Mutating a nanobody against a Gynuella sunshinyii sulfate permease

The target is a sulfate permease and related transporter (MFS superfamily) from Gynuella sunshinyii, possibly just one domain of it.

Target sequence: MGNTFNVPCPEMMGINNVDEIKNLLTEAIDSHSDIALQLASVNKIDTTAVQLLIALKQKLESQNNRLILSEPSEQVLKVVKLLGVNTLLGLVD

Starting nanobody, numbered sequentially along the chain: QVQLVESGGGLVQAGGSLRLSCVVSGSISNIFALGWYRQAPGKQRELVAAISRRGNTLYVDSVKGRFTISKDNAKKTVYLQMNSLKPEDTADYFCNLSILGKEPSEVWGQGTQVTVSS

Structure prediction before any mutation:
């Protein structure tokens, strides 16, 4: 029976809160579920947070689960495209 | 069926404190996390703080060091202790549940108003 964890995201994702976000996501990974990140309100993301998303996606795929990035803002899309990881994260134009 | 009832809002002077409560009723075995959100007039609803089943917490930068989220599993209650309140904290505050499931679902409370006067 498949489950999806819906994890809330703050307005800014980066060095100031990436450890708190990582702790929530680690707990969600232990449930062996798909993880959905609600990105609609995220206005700023830095490289540390993007690196966390990449690591999360790889971990979930090793468990045959998916990372679902819901409603990413234009700012989030801009940053992941500048870093060249939009396709890796499943975010296509 | 899960229901959320917020309480503890009110009028307070800047620098004051309030403690919000969110009481969860119904079946809660699949709850992953509970979040407090707020919505000021003319703004979108935003996350303020969240607490997971294991007690992991997340705070937005604007409230770190001032707000503390906590829970009492026996009472099925989640609290938001709000200290050093500022006029910009004035908003309707809502609790929200993230529920495990094949499709993610959310349950919202009716909200409680917090007004911080200068």
């Amino acid at each position: 029976m498949g489950n999806t964890f819906n994890v809330p995201c703050p307005e800014m994702m980066g060095i100031n809160n990436v450890d708190e976000i990582k702790n929530l996501l680690t707990e969600a990974i232990d449930s062996h579920s798909d993880i959905a990140l609600q990105l609609a309100s995220v206005n700023k993301i830095d490289t540390t947070a993007v690196q966390l998303l990449i690591a999360l996606k790889q971990k979930l795929e090793s468990q045959n689960n998916r990372l679902i990035l819901s409603e990413p803002s234009e700012q989030v899309l801009k940053v992941v495209k500048l870093l060249g990881v939009n396709t890796l994260l499943g975010l296509v134009d | 069926q899960v229901q959320l009832v917020e309480s503890g809002g009110g009028l307070v002077q800047a620098g004051g404190s309030l403690r919000l409560s969110c009481v969860v009723s119904g079946s809660i075995s699949n709850i992953f996390a509970l979040g407090w959100y707020r919505q000021a007039p003319g703004k979108q609803r935003e996350l303020v703080a969240a607490i997971s089943r294991r007690g992991n917490t997340l705070y937005v930068d604007s409230v770190k060091g001032r707000f503390t989220i906590s829970k009492d599993n026996a009472k099925k209650t989640v609290y938001l202790q709000m200290n050093s309140l500022k006029p910009e904290d004035t908003a309707d505050y809502f609790c929200n549940l993230s529920i495990l499931g094949k499709e993610p679902s959310e349950v919202w409370g009716q909200g409680t108003q917090v007004t911080v006067s200068s």

Every structure and binding effect described here is a computational prediction, not a measurement.

1. Do the nanobody mutations L58R, I99T and G101S together strengthen, weaken or preserve predicted binding? They weaken it, by this estimate. In CDR2, L58 rests against target P10, E20, I21 and L24, a largely nonpolar patch that may suit charged arginine poorly. In CDR3, I99 grazes target T4, and G101 forms a backbone-to-backbone hydrogen bond with it. The mutant has no reliable pose, and the starting sequence remains the working design.

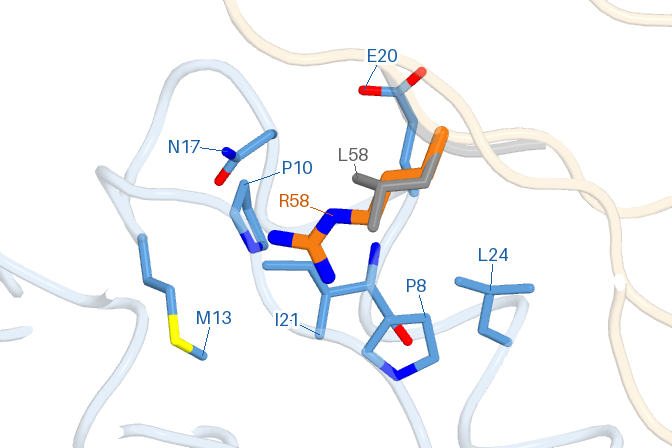
L58R near target P10, E20, I21 and L24, with the mutant laid onto the earlier pose (old side chain gray, new orange, target blue). Here and below, any dashes link polar atoms that lie close in one sampled model; the text goes by what most predictions agree on, which may be fewer bonds.

2. Is the mutant with S52F, N56L and K102R predicted to bind worse? Yes, far worse. The nanobody's S52 and N56 both hydrogen-bond to E27 on a target helix, while K102 bonds to target T4 through its backbone. Phenylalanine and leucine side chains cannot donate those bonds to E27, a plausible cost, but the mutant cannot be placed with confidence and no mutation is isolated.

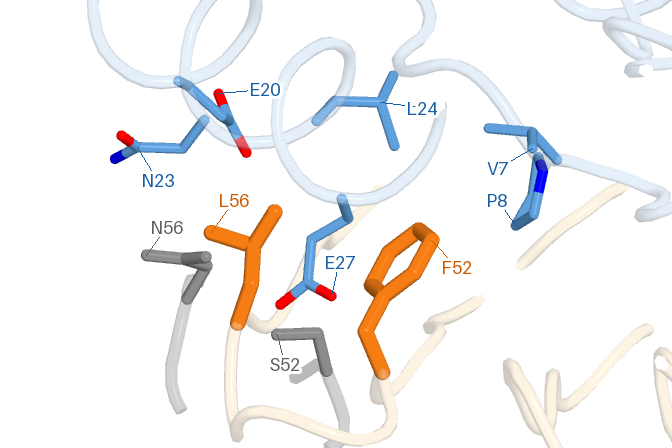
S52F and N56L near target N23, L24 and E27.

3. With L58M and L100M, is predicted binding increased, decreased or unchanged? Decreased. The nanobody's L58 covers the patch around target P10 and L24, and L100 leans on target F5. Methionine is also nonpolar, so leucine's branched shape may matter at one or both sites. No dependable pose is available to confirm that.

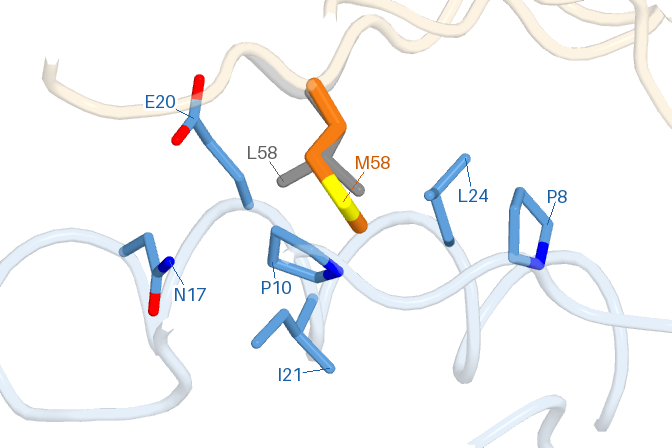
L58M near target P10, E20, I21 and L24.

4. How is modelled binding affected by S52T? Negatively. Threonine retains a hydroxyl like the one the nanobody's S52 offers to target E27, but adds a methyl group. Although the mutant's placement is uncertain, this suggests a site with little spare room.

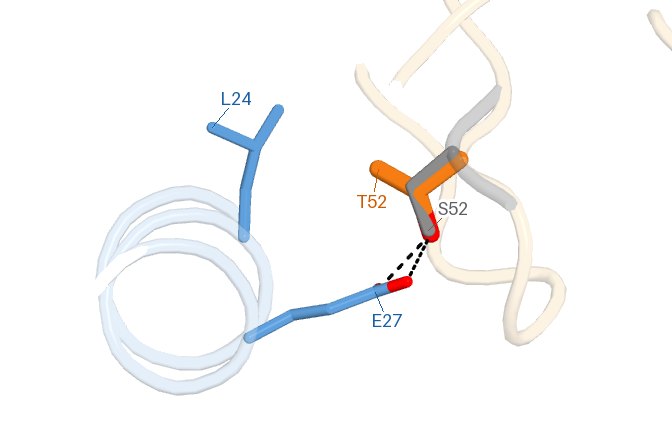
S52T beside target L24 and E27.

5. What is the best estimate for binding with L58F, S98D and G101Y? It weakens sharply, by this estimate, and no convincing pose emerges. The nanobody's S98 hydrogen-bonds to the backbone of target N6, and G101 pairs with target T4 on the same strand. Charge or bulk could upset this pairing, while a ring at 58 could fit the leucine's patch badly.

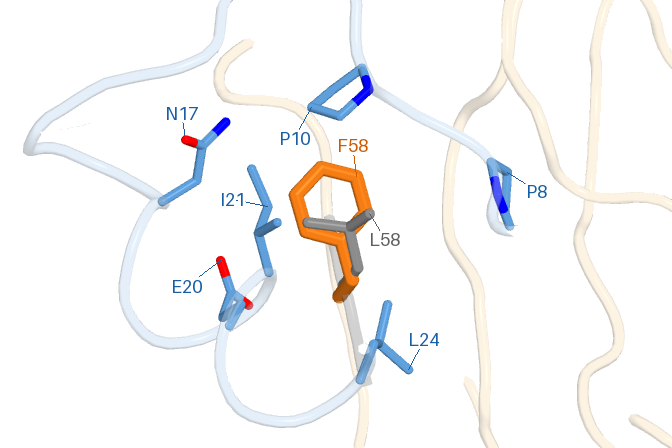
L58F near target P10, I21 and L24, with the mutant laid onto the earlier pose.

6. Is the N56V mutant expected to bind worse? Yes, worse. The nanobody's N56 lies against target N23 and hydrogen-bonds to target E27. Valine has no amide to offer the carboxylate, which probably explains the loss, though the new pose is too uncertain to read.

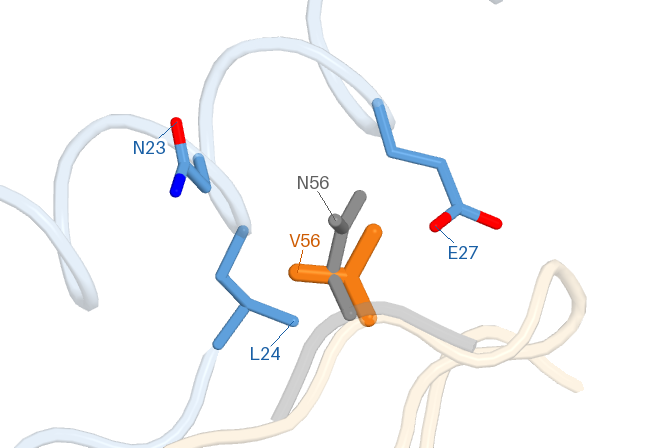
N56V beside target N23, L24 and E27.

7. Do I28T and P104G leave predicted binding increased, decreased or unchanged? Increased. The nanobody's position 28, in CDR1, has no lasting target contact before or after. P104 in CDR3 touches target T4 and N6, and glycine gives up those contacts, so the contacts do not explain the gain. A more flexible loop is one possibility. This mutant becomes the working design.

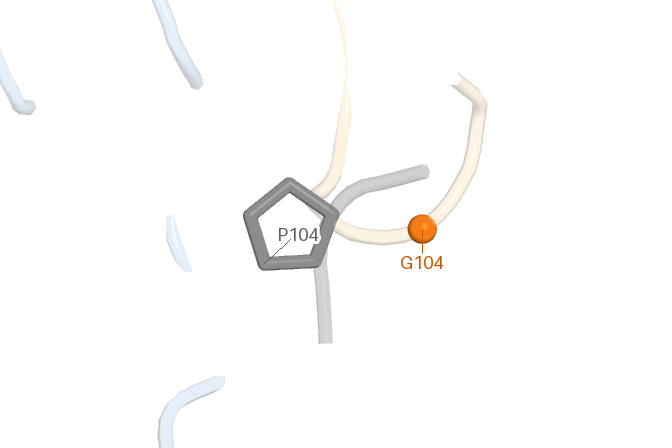
P104G, with the old nanobody laid onto the new pose and no target residue close enough to draw.

8. How do L58F and G101L affect computed binding? Very negatively. In the working design, L58 touches target P10 and L24, and the backbone of G101 now pairs with target N6. Both replacements add bulk at contact points, so either could be responsible. The mutant finds no trustworthy pose.

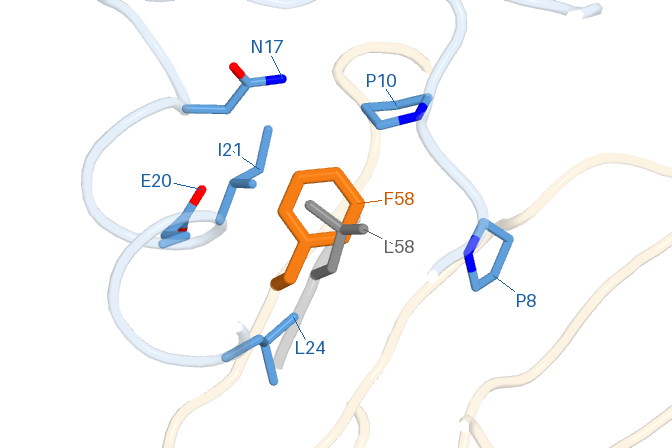
L58F near target P10, I21 and L24.

9. Is S52Y likely to strengthen, weaken or preserve binding? The estimate is a large weakening, with no well-defined pose. Tyrosine has a hydroxyl, but carries it much farther out than the serine that bonds to target E27. Together with S52T, this suggests that the nanobody needs a very small side chain here.

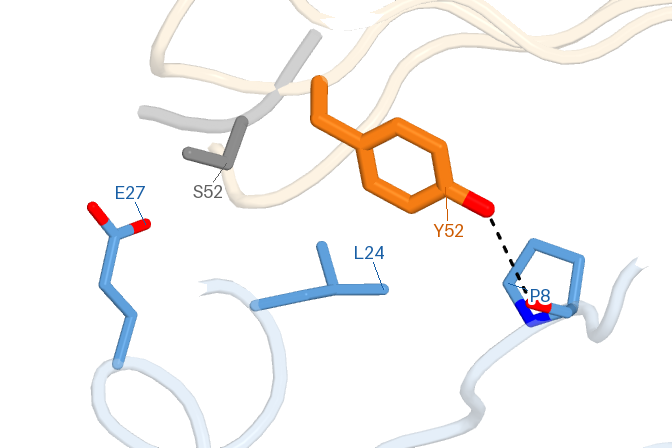
S52Y near target P8, L24 and E27.

10. Is the mutant with F32Q, G101S and K102E predicted to bind worse? No, better. The nanobody's position 32 makes no persistent contact with either side chain. S101 only brushes target T4, F5 and N6, where glycine had a backbone bond to N6. E102 lies against target S31, whereas lysine skimmed target N3, T4 and N6. These shifts offer no clear explanation, but all three mutations join the working design.

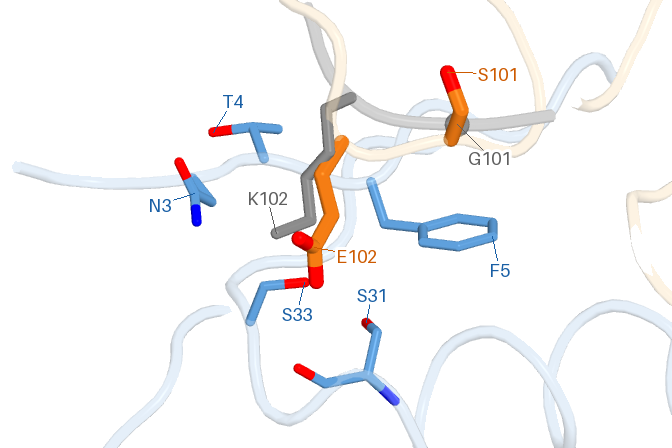
G101S and K102E near target N3, T4, F5 and S31.

11. With A33I, is modelled binding increased, decreased or unchanged? Increased. Alanine at this CDR1 position has no steady contact, but isoleucine reaches target F5, V7 and P8. The larger nonpolar side chain probably fills space against this hydrophobic surface. The nanobody also gains contacts from Q32 to target F5 and from L100 to target N3, and S101 pairs its backbone with target T4. A33I is carried forward.

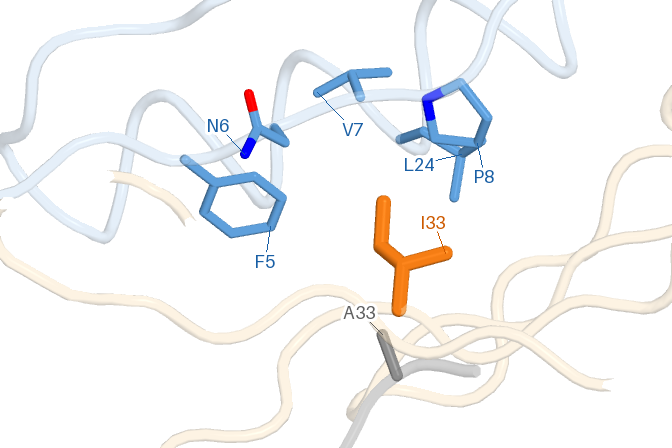
A33I beside target F5, V7 and P8.

12. How is predicted binding affected by L34M and S101N? Positively. The nanobody's position 34 stays out of steady contact, and N101 keeps serine's backbone pairing with target T4. The additions lie elsewhere: backbone hydrogen bonds from the nanobody's Y59 to target E20 and from its E102 to target T4. The effect may therefore be indirect, and neither mutation can be credited alone. Both enter the working design.

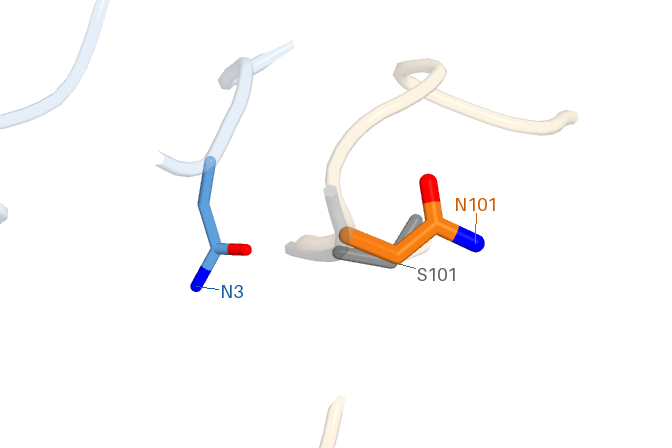
S101N near target N3.

13. Would I33A and N101G strengthen, weaken or preserve binding? They weaken it greatly, by this estimate. Alanine gives up isoleucine's hold on target F5, V7 and P8, and the nanobody's S98 loses its bond to the backbone of target N6. G101 still pairs with target T4. Since A33I helped alone, its reversal probably contributes, though glycine may too.

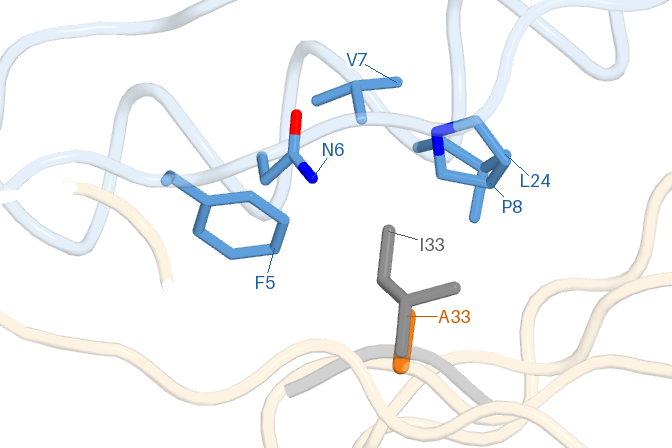
I33A beside target F5, V7 and P8.

14. Is the mutant with R53Y, N56F and S98N expected to bind worse? Yes, worse. The nanobody's Y53 keeps arginine's backbone bond to target E27. F56 touches target N23 and E27 but cannot make asparagine's hydrogen bond, and N98 touches target N6 without serine's bond to its backbone. Trading hydrogen bonds for mere contact is a likely cause, consistent with N56V.

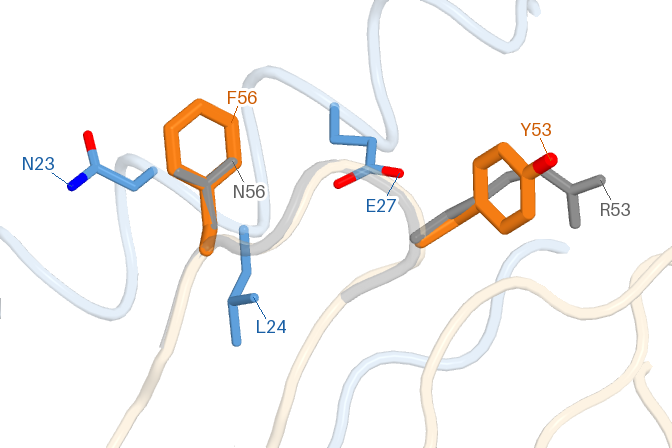
R53Y and N56F near target N23, L24 and E27.

15. Do T57I, L58F and L100N leave computed binding increased, decreased or unchanged? Greatly decreased. The nanobody's I57 loses threonine's light touch on target E20, and F58 reaches target N17 but leaves L24. N100 hydrogen-bonds to target N3 while giving up leucine's packing on T4 and F5. The nanobody's E106 gains contact with target N6, but I33 loses target V7, R53 its bond to target E27, and N56 target N23. The new polar bonds apparently cannot repay such widespread losses.

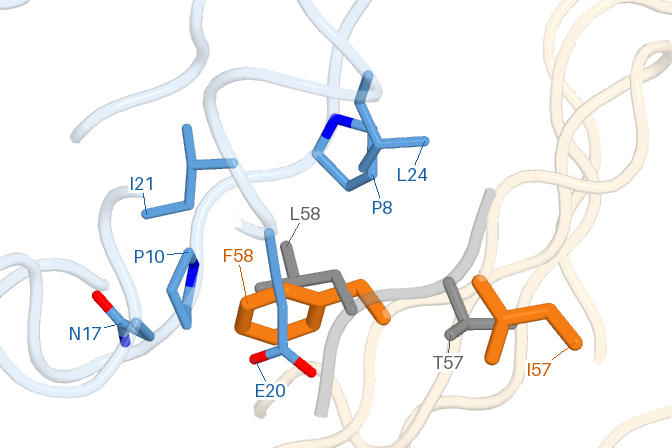
T57I and L58F near target P10, N17, E20 and L24.

16. How do N101H and E106S affect modelled binding? Very negatively. The nanobody's H101 keeps the backbone pairing with target T4, but neighbouring E102 loses its own bond to T4. S106 lacks glutamate's faint contacts with target N6 and Q38. CDR3 may sit less well against the strand, though these modest changes hardly explain so large a drop.

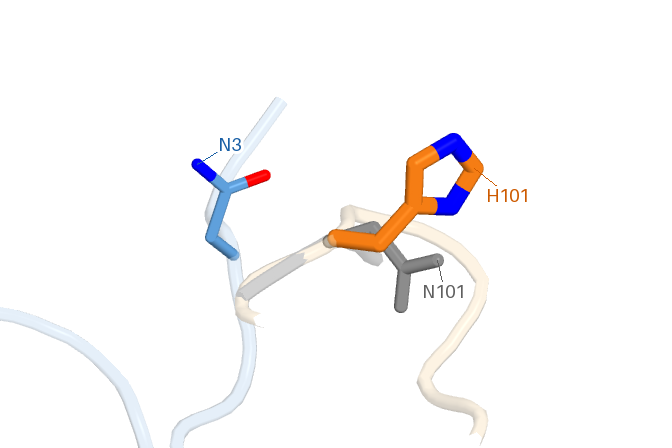
N101H near target N3.

17. What is the best estimate for binding with G104V? It weakens, by this estimate. In the working design, G104 makes a backbone hydrogen bond to target N6, which valine loses. The nanobody's N101 and E102 also lose their bonds to target T4, and Y59 its bond to target E20. Glycine may permit a loop shape that valine and the original proline both resist.

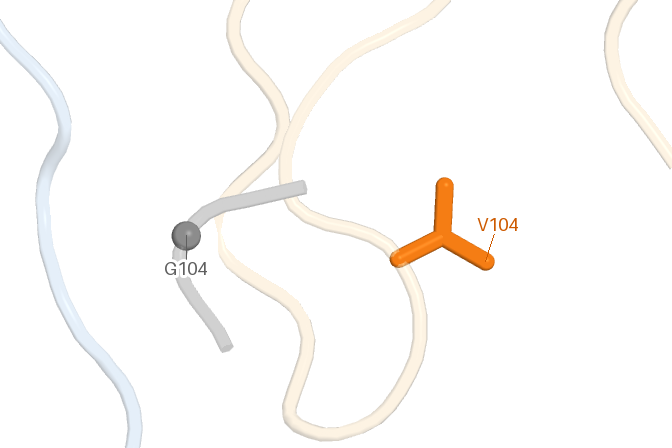
G104V, with the old nanobody laid onto the new pose and no target residue close enough to draw.

18. Is the mutant with R53Q and L100V predicted to bind worse? Yes, worse. The nanobody's Q53 preserves the backbone bond to target E27, and the shorter V100 touches target N3 and F5 but no longer T4. Backbone bonds from the nanobody's Y59 to target E20 and E102 to target T4 also disappear. Leucine's reach may matter, as may arginine's charge near an acidic helix.

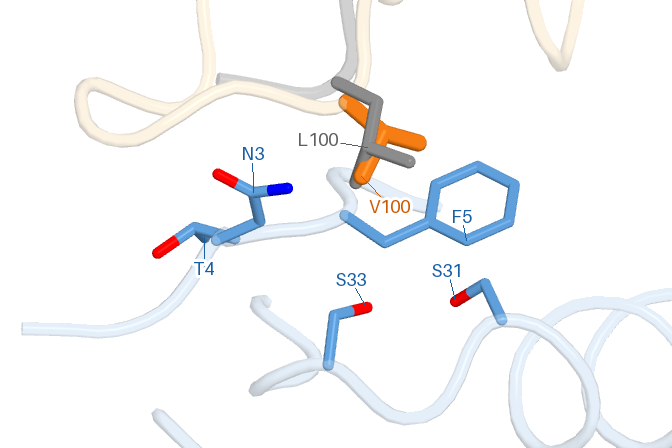
L100V near target N3, T4 and F5.

The best design overall is mutant 12, which carries I28T, F32Q, A33I, L34M, G101N, K102E and P104G. It is predicted to bind far better than the starting nanobody, with a confidently modelled interface.

Final sequence: QVQLVESGGGLVQAGGSLRLSCVVSGSTSNIQIMGWYRQAPGKQRELVAAISRRGNTLYVDSVKGRFTISKDNAKKTVYLQMNSLKPEDTADYFCNLSILNEEGSEVWGQGTQVTVSS

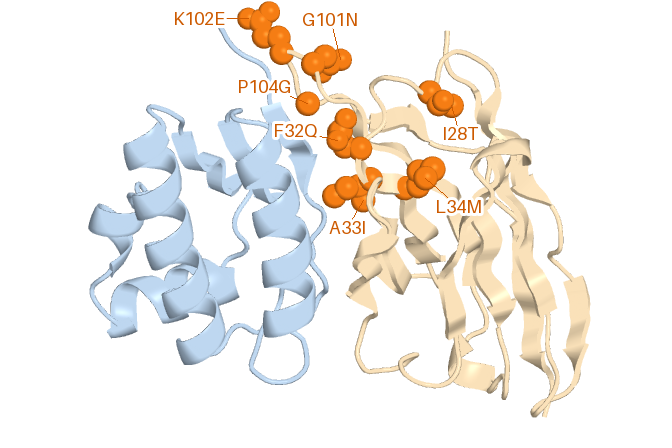
The final complex, with the target pale blue, the nanobody pale orange and side chains that differ from the start as orange spheres.

Against this target, the predictions favor nonpolar packing combined with well-placed hydrogen bonds. The nanobody's position 33 wants a substantial nonpolar side chain, such as isoleucine, for target F5, V7 and P8. Leucine is favored at 58, against target P10, I21 and L24, and at 100, against target F5, although replacements there were only tried alongside other mutations.

At the target's acidic helix, the predictions favor a small serine at nanobody position 52 and a hydrogen-bonding asparagine at 56, both facing target E27. The nanobody's R54 and K64 form salt bridges with target D30 and E20, and its L47 covers target P8 to P10, but none of these was varied.

Along the target's strand, the favored CDR3 has serine at 98, backbone bonds from 101 and 102 to target T4, and glycine at 104. Serine and asparagine at 101 both appear in improved mutants, while the bulkier residues tried there appear only in poorer combinations. The predictions argue against enlarging position 52, making 56 nonpolar, shrinking 33 or restricting the backbone at 104.